Minibinder mutations against a Geodermatophilaceae TetR family transcriptional regulator

The site on this TetR family transcriptional regulator from Geodermatophilaceae posed a problem of mixed chemistry. Acidic and basic side chains lay among prolines, methionines and aromatic rings, so a binder had to cover nonpolar surface while leaving the polar groups with partners or access to water.

Target sequence: MTEPHDHRARRRQATHRRIYTTAMRLFTEHGYDAVTVGHIAAASKVSVPTFYDHFPSKEHIVLPMPEPGEVQQALAAQPEGLSIAERMRVGILAWLGSFQGPDRDELLERWRIVVTTPGLRTRAATFERATAEMVLDVVQPDDRAVVPDVVVNASLSAYTQILVRWAEGEGKVPLEDVAEQVLAALRQL

Starting minibinder, 63 residues: MYFFRGISGLSDAEKREAFEYIIKFYEEAGDPNSPEDVENLSGNEAALEALDAGKYEEFKKQE

Modelled complex:
């Protein structure tokens, strides 16, 4: 019983991983700004169109954005009755908590690149706003959405601050402790 | 985990939605004087165009 879909899925995953690993190596060796999509594709032995099948851009390797469906699913999984501020805090903590072991090591590697690359630090703010629009599309339903844009945007700014501080400290303080410090400050309004 | 899975293996409708989202992102937030932002926009536009034309698999084989 041969299953072509399982074999193709493993090849796609292997290709996706090869592009990511190659890009991260090139960024570390040459600096983020010196590396192009063309360089990554060539070094990964894929076409540029195949690169876009896996990553929308070079910056999305380092600053992945959620897809709208992922945001909707994450918010739908939360307990009922939470305020929007509580939903953002729970969501941020759950998201950060999902990075364990090697995934946490990779998260730190990516954010080291972000904090040492001025253009990416600026782009992180743009990605915050894009993610905020996704969240607001879910939590402000047509009929009675009263969620203030301020709460969602402030929460995502806090998320970025957690990762920036953690990476600037080279991960010496546990991510959870940095998150508690930043989110506690936000909660004081 | 967001785009780390990529859109490879998704349905054409899901891929179209992802490409449309990314194109909108660079149209609204991209700097038209940044060659990188322009290339990101055009690369994803070409992918969407190939997808809509039923030529996406051929498009991915380009060198």
């Amino acid at each position: 019983m041969t299953e072509p879909h399982d074999h193709r899925a493993r090849r796609r995953q292997a290709t996706h991983r090869r592009i990511y690993t190659t890009a991260m190596r090139l960024f570390t060796e040459h600096g983020y700004d010196a590396v192009t999509v063309g360089h990554i594709a060539a070094a990964s032995k894929v076409s540029v169109p195949t690169f876009y099948d896996h990553f929308p851009s070079k910056e999305h390797i380092v600053l992945p954005m959620p897809e709208p469906g992922e945001v909707q699913q994450a918010l739908a999984a939360q307990p009922e009755g939470l305020s929007i501020a509580e939903r953002m805090r729970v969501g941020i903590l759950a998201w950060l908590g999902s990075f364990q072991g090697p995934d946490r090591d990779e998260l730190l590697e990516r954010w080291r690149i972000v904090v040492t690359t001025p253009g990416l630090r600026t782009r992180a703010a743009t990605f915050e706003r894009a993610t905020a629009e996704m969240v607001l599309d879910v939590v402000q339903p047509d009929d009675r959405a009263v969620v203030p844009d301020v709460v969602v945007n402030a929460s995502l700014s806090a998320y970025t601050q957690i990762l920036v501080r953690w990476a600037e400290g080279e991960g010496k303080v546990p991510l959870e402790d940095v998150a508690e410090q930043v989110l506690a400050a936000l909660r004081q309004l | 985990m967001y785009f780390f899975r990529g859109i490879s293996g998704l349905s054409d409708a899901e891929k179209r939605e992802a490409f449309e989202y990314i194109i909108k992102f660079y149209e609204e937030a991209g700097d038209p004087n940044s060659p990188e932002d322009v290339e990101n926009l055009s690369g994803n536009e070409a992918a969407l165009e190939a997808l809509d034309a039923g030529k996406y698999e051929e498009f991915k084989k380009q060198e």

All structures and binding outcomes here were predictions, with no experimental measurements behind them. Each mutant was made from and compared with the reference, the best design up to that point. Residues marked "target" belong to the regulator, and all others to the binder.

1. F59K was predicted to bind worse than the starting design. F59, in helix 3, had rested against target P49, and with lysine the binder could not be placed reliably. Aromatic rings pack well on proline, a contact that a flexible, charged side chain probably could not replace.

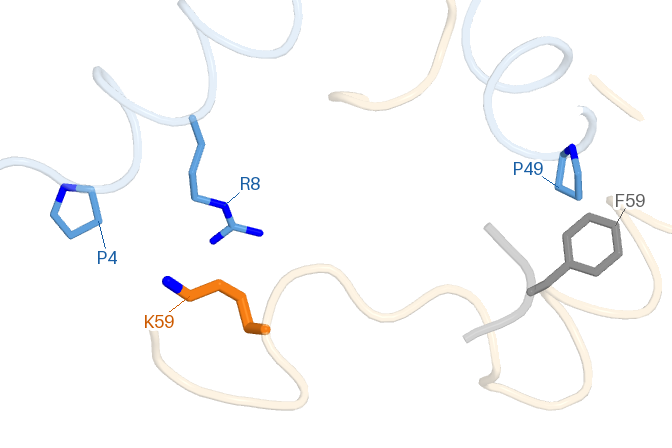
F59K beside target P4, R8 and P49, with the old side chain gray, the new one orange and target residues blue. Throughout, dashed lines are the polar contacts of just the one model drawn; the text goes by what most predictions agree on, which may be fewer bonds.

2. Together, A29L and E36Y were predicted to destabilize the complex greatly. A29 in helix 1 had only grazed target R123 and T126, while E36 in helix 2 had formed a salt bridge with target K58. No dependable binding mode emerged. Losing the charge pair was a plausible cause, as was added bulk at either position.

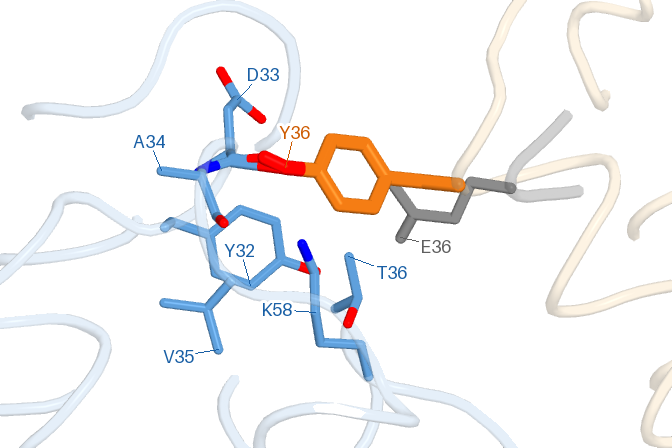
E36Y with target Y32, D33 and K58.

3. The mutant carrying K15Y and N44D was predicted to bind far worse, and its placement was uncertain. K15 in helix 1 had scarcely reached target D53, but N44 in helix 2 had hydrogen-bonded to the backbone of target P56. Aspartate cannot normally donate a hydrogen bond to a carbonyl, which may have mattered, although neither mutation was tested alone.

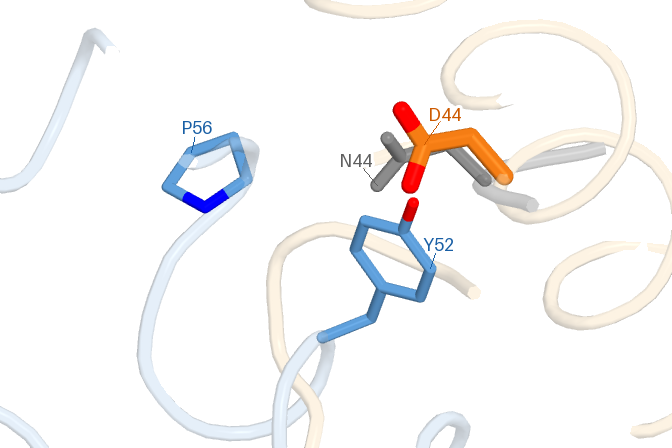
N44D with target Y52 and P56.

4. R5E with N40T was predicted to bind better, and this mutant became the reference. In the N-terminal loop, R5 had brushed target H16 and E70, whereas E5 brushed target H16 and H54. T40 in helix 2 lay against target S57, as asparagine had, and F4 lost its packing with target R110. These contacts did not explain the gain.

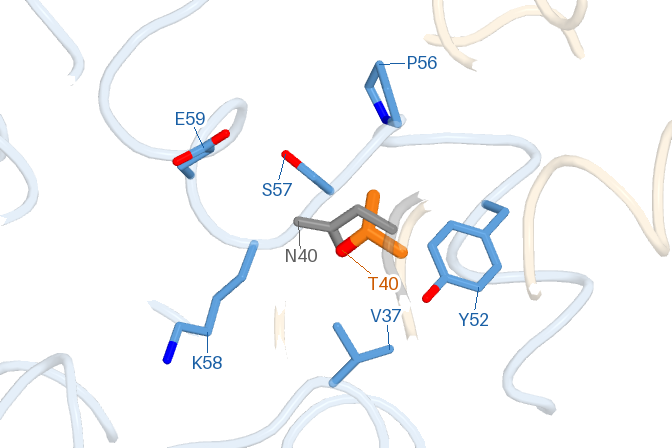
N40T with target P56, S57, K58 and E59.

5. E36D and F59Y were jointly predicted to stabilize the complex, and both were carried forward. The shorter D36 retained the salt bridge to target K58, despite sitting near the like charge of target D33. Y59 kept a ring against target P49. Both mutations preserved the existing chemistry, and the source of the improvement remained unclear, although E39 gained a backbone hydrogen bond to target Y52.

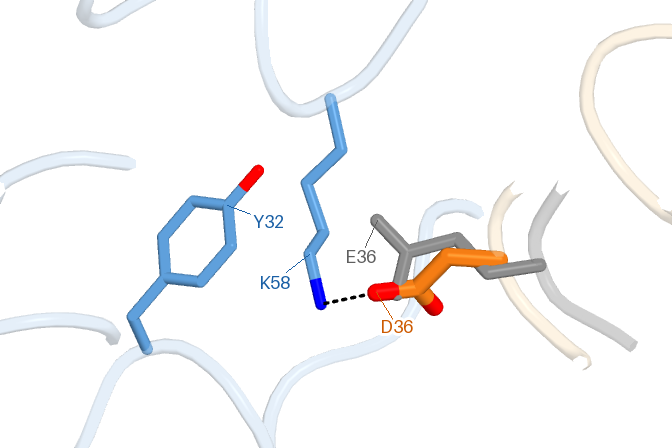
E36D with target Y32 and K58.

6. Combining F4L, G9A, Y21H and E63H gave a mutant predicted to bind worse. Loop position 4 lost its backbone hydrogen bond to target H16, and position 21 in helix 1 lost its faint contact with target M65 and M134. The C-terminal residue loosened against target S47. New packing of A9 on target R12 apparently did not compensate.

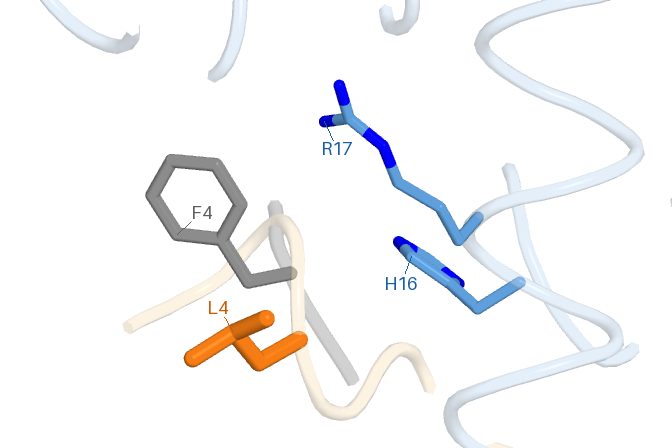
F4L with target H16 and R17.

7. With F3M, F4L, I7S and E63Q, the design was predicted to bind much worse and had no well-defined position on the target. F3 had packed against target P64 and R110, F4 had bonded through its backbone to target H16, and E63 had touched target S47. I7 had both packed on target D53 and paired with its backbone. Trimming three hydrophobic side chains may have unseated the N-terminal loop.

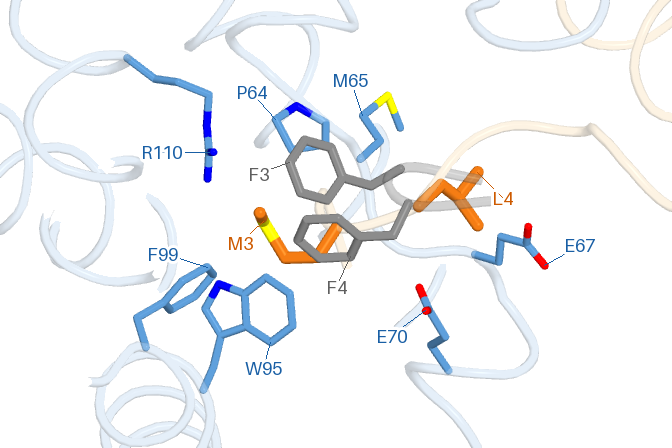
F3M and F4L with target P64, M65, W95, F99 and R110.

8. F3H, F4Y, Y26F and Y59H were predicted to destabilize the complex severely, leaving no reliable bound structure. Y26F, in helix 1, removed the hydroxyl available for the hydrogen bonds to target S57 and E59. The histidines put smaller, more polar rings where F3 had met target P64 and R110, and Y59 target P49. The damage could not be assigned to any one mutation.

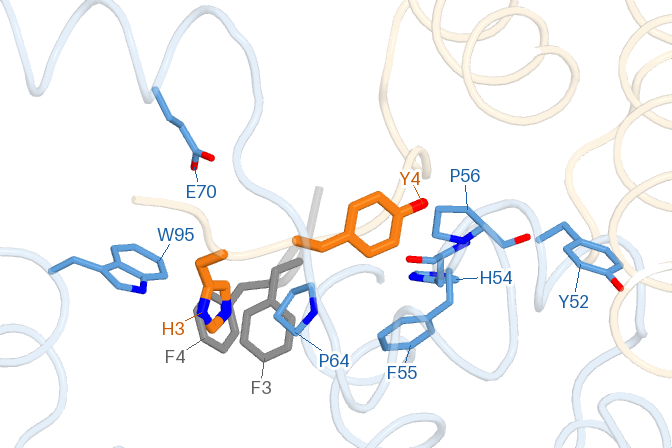
F4Y and F3H with target H54, P56, P64 and W95.

9. I22L alone was predicted to bind far worse. Leucine, like isoleucine, reached from helix 1 to target P56. Elsewhere, F4 lost its backbone hydrogen bond to target H16 and Q62 gained one to target S47. Moving the side-chain branch may have shifted how the binder sat, but the local contacts did not account for so large an effect.

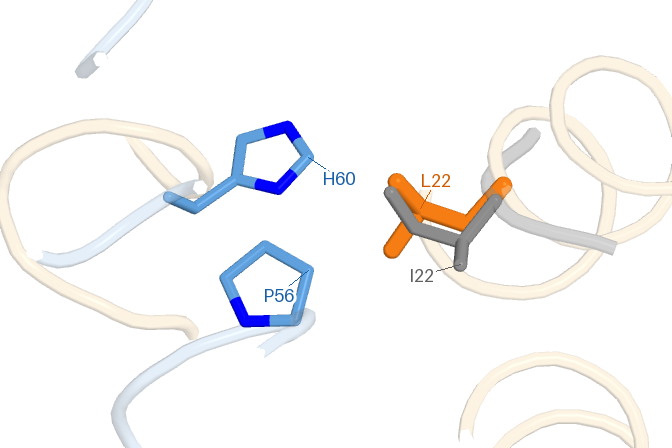
I22L with target P56 and H60.

10. The combination of M1A, E5D, F25K and K60M was predicted to destabilize the complex. F25 in helix 1 had packed against target T126 and F127, whereas lysine found no lasting partner. In helix 3, M60 gave up the salt bridge to target D53 but added packing on target P49 and T50. Y56 no longer packed on target D53, while D5 and S8 gained backbone hydrogen bonds. Loss of the F25 ring was a plausible but unproven cause.

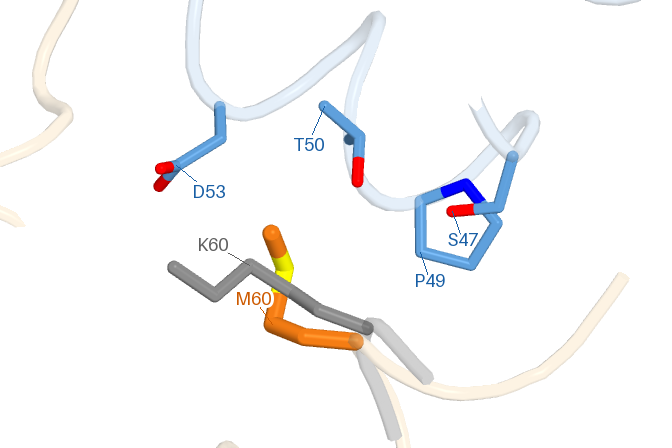
K60M with target S47, P49, T50 and D53.

11. Pairing K15A with Y21P produced a mutant predicted to bind much worse, with no trustworthy docked arrangement. The original contacts had been light: K15 with target D53, and Y21 with target M65 and M134. Proline lacks the backbone NH needed within a helix, so it may have distorted helix 1, which also carried I22, F25 and Y26.

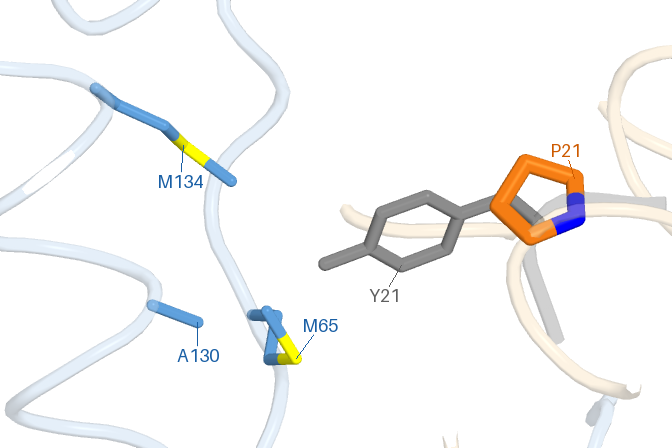
Y21P with target M65, A130 and M134.

12. E5Y and E63W left predicted binding about the same, so mutant 5 remained the reference. Y5 replaced marginal contacts with packing on target Q13, and W63 extended its reach from target S47 to target K45 and V46. Y2 also gained contacts with target Y52, F55 and P56. More contact near the chain ends brought no evident benefit.

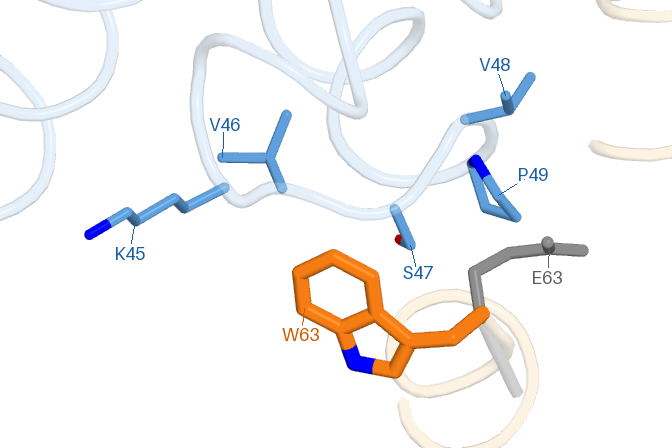
E63W with target K45, V46 and S47.

13. G43A was predicted to bind better and became the reference. Glycine in helix 2 had hardly touched target Y52, whereas alanine packed against it, although E39 lost its backbone hydrogen bond to that residue. The added methyl group probably filled a small gap, and alanine's greater helix propensity may also have helped.

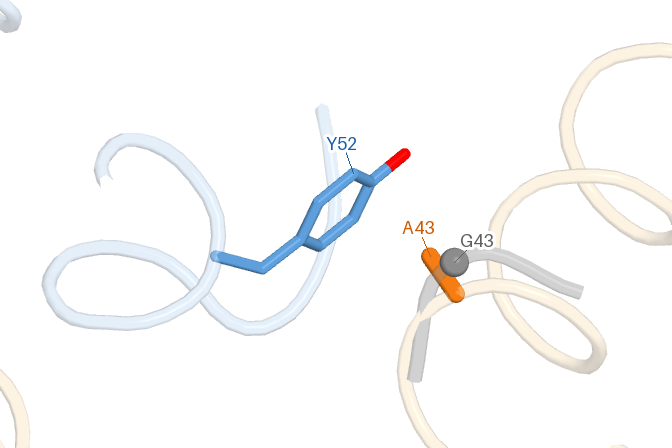
G43A with target Y52.

14. As a set, A29N, D52E, K60L and E63D were predicted to stabilize the complex, and all were kept. N29 packed on target T126, which alanine had only grazed. L60 retained the backbone hydrogen bonds to target S47 and T50 and added packing on target P49. Its position no longer supplied a salt bridge to target D53, but K15 now did, perhaps offsetting the loss. M1 moved from target W95 to target E67, while E52 and D63 made no persistent contact. No single mutation could be credited.

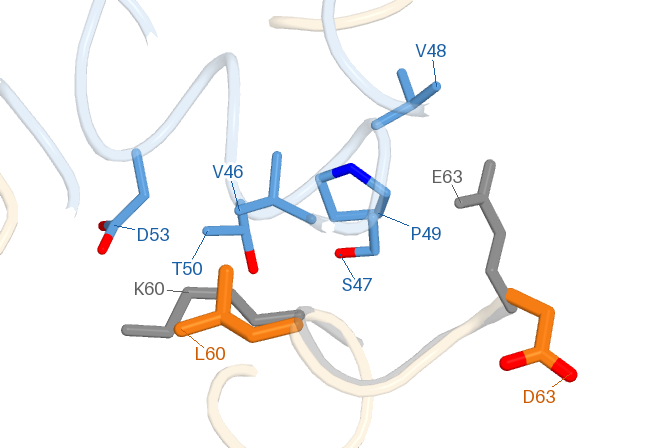
K60L and E63D with target S47, P49, T50 and D53.

15. I7F plus N29Q was predicted to bind worse than the reference, now mutant 14. Q29 still lay against target T126. F7 packed on target D53 and H54, but its backbone pairing with target D53 disappeared, as did a hydrogen bond from S8 to the same residue. The larger ring may have pushed the loop out of hydrogen-bonding position.

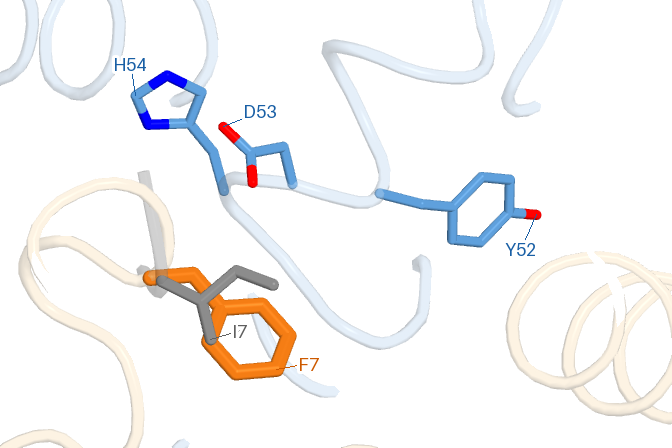
I7F with target Y52, D53 and H54.

16. Y2D was predicted to destabilize the complex. Y2 had made a backbone hydrogen bond to target E67, whereas aspartate only skimmed target Q13 and H16. M1 lost its packing on target E67, and F3 and F25 lost theirs on target M65. Repulsion between the new carboxylate and target E67 may have redirected the N-terminal loop.

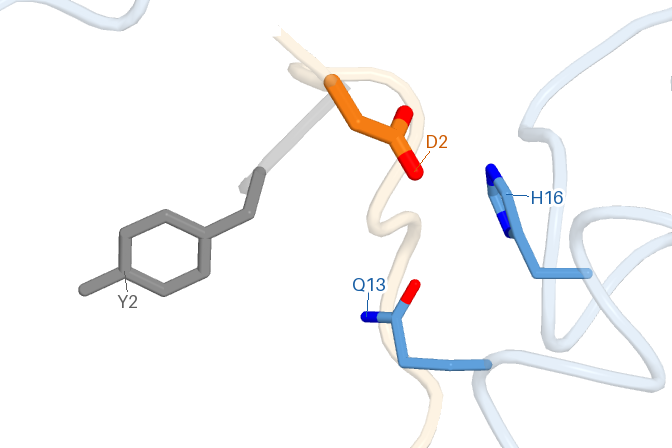
Y2D with target Q13 and H16.

17. The I22A and L60V mutant was predicted to bind far worse, and its bound orientation was unresolved. I22 had rested on target P56, and L60 on target P49 and D53. Shortening both side chains probably removed packing on the two prolines, though their separate contributions were unknown.

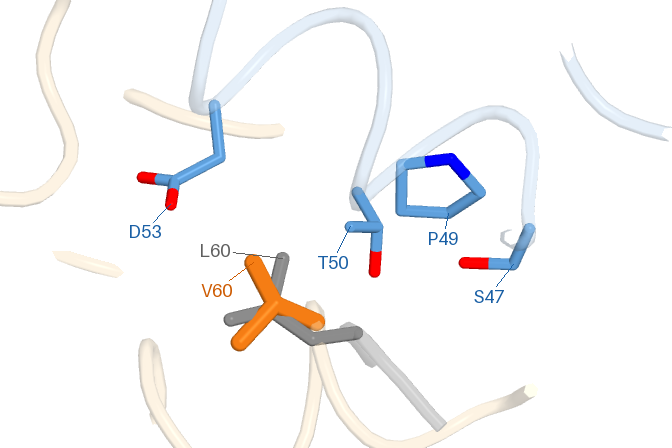
L60V with target S47, P49, T50 and D53.

Mutant 14 was the best design overall and was predicted to bind far better than the start. It carried R5E, A29N, E36D, N40T, G43A, D52E, F59Y, K60L and E63D, and its interface was modelled with confidence.

Final sequence: MYFFEGISGLSDAEKREAFEYIIKFYEENGDPNSPDDVETLSANEAALEALEAGKYEEYLKQD

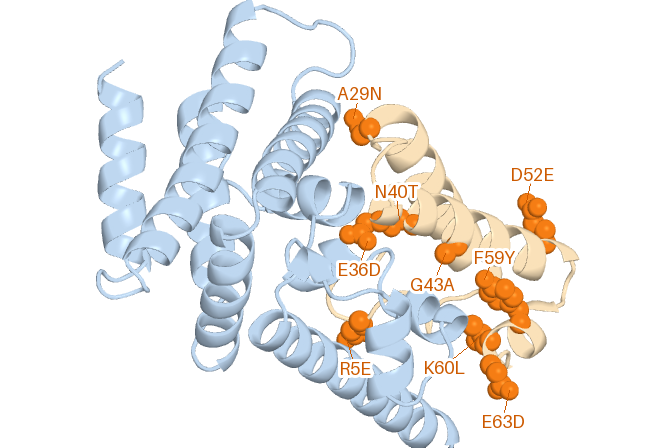
The whole final complex, with the target pale blue, the binder pale orange and side chains that differ from the start as orange spheres.

The predictions favored closely fitted nonpolar contacts on the target's rings: I22 on target P56, A43 on target Y52, and an aromatic residue at 59 together with L60 on target P49. Single mutations gave the clearest evidence, at positions 22, 43 and 59. Phenylalanines also carried the final interface, with F3 against target P64, M65, P66 and W95, and F25 against target M65 and F127.

Around this packing, the favored design matched the target's polar groups. Target D53 was held by backbone pairing with I7 and S8, hydrogen bonds from S8 and Y56, and a salt bridge from K15. Acids at 36 and 37 paired with target K58 and R123, respectively. Y26 offered a hydroxyl to target S57 and E59, and N44 an amide to the backbone of target P56. Support for these roles came from modelled contacts and combined mutations only.

The predictions disfavored leucine at 22, lysine at 59 and aspartate at 2. With less certainty, they also argued against proline within helix 1, removal of hydrogen-bond donors at 26 and 44, and smaller or more polar replacements for F3 and F25. Small additions that preserved the polar network generally fared better than bulky new rings.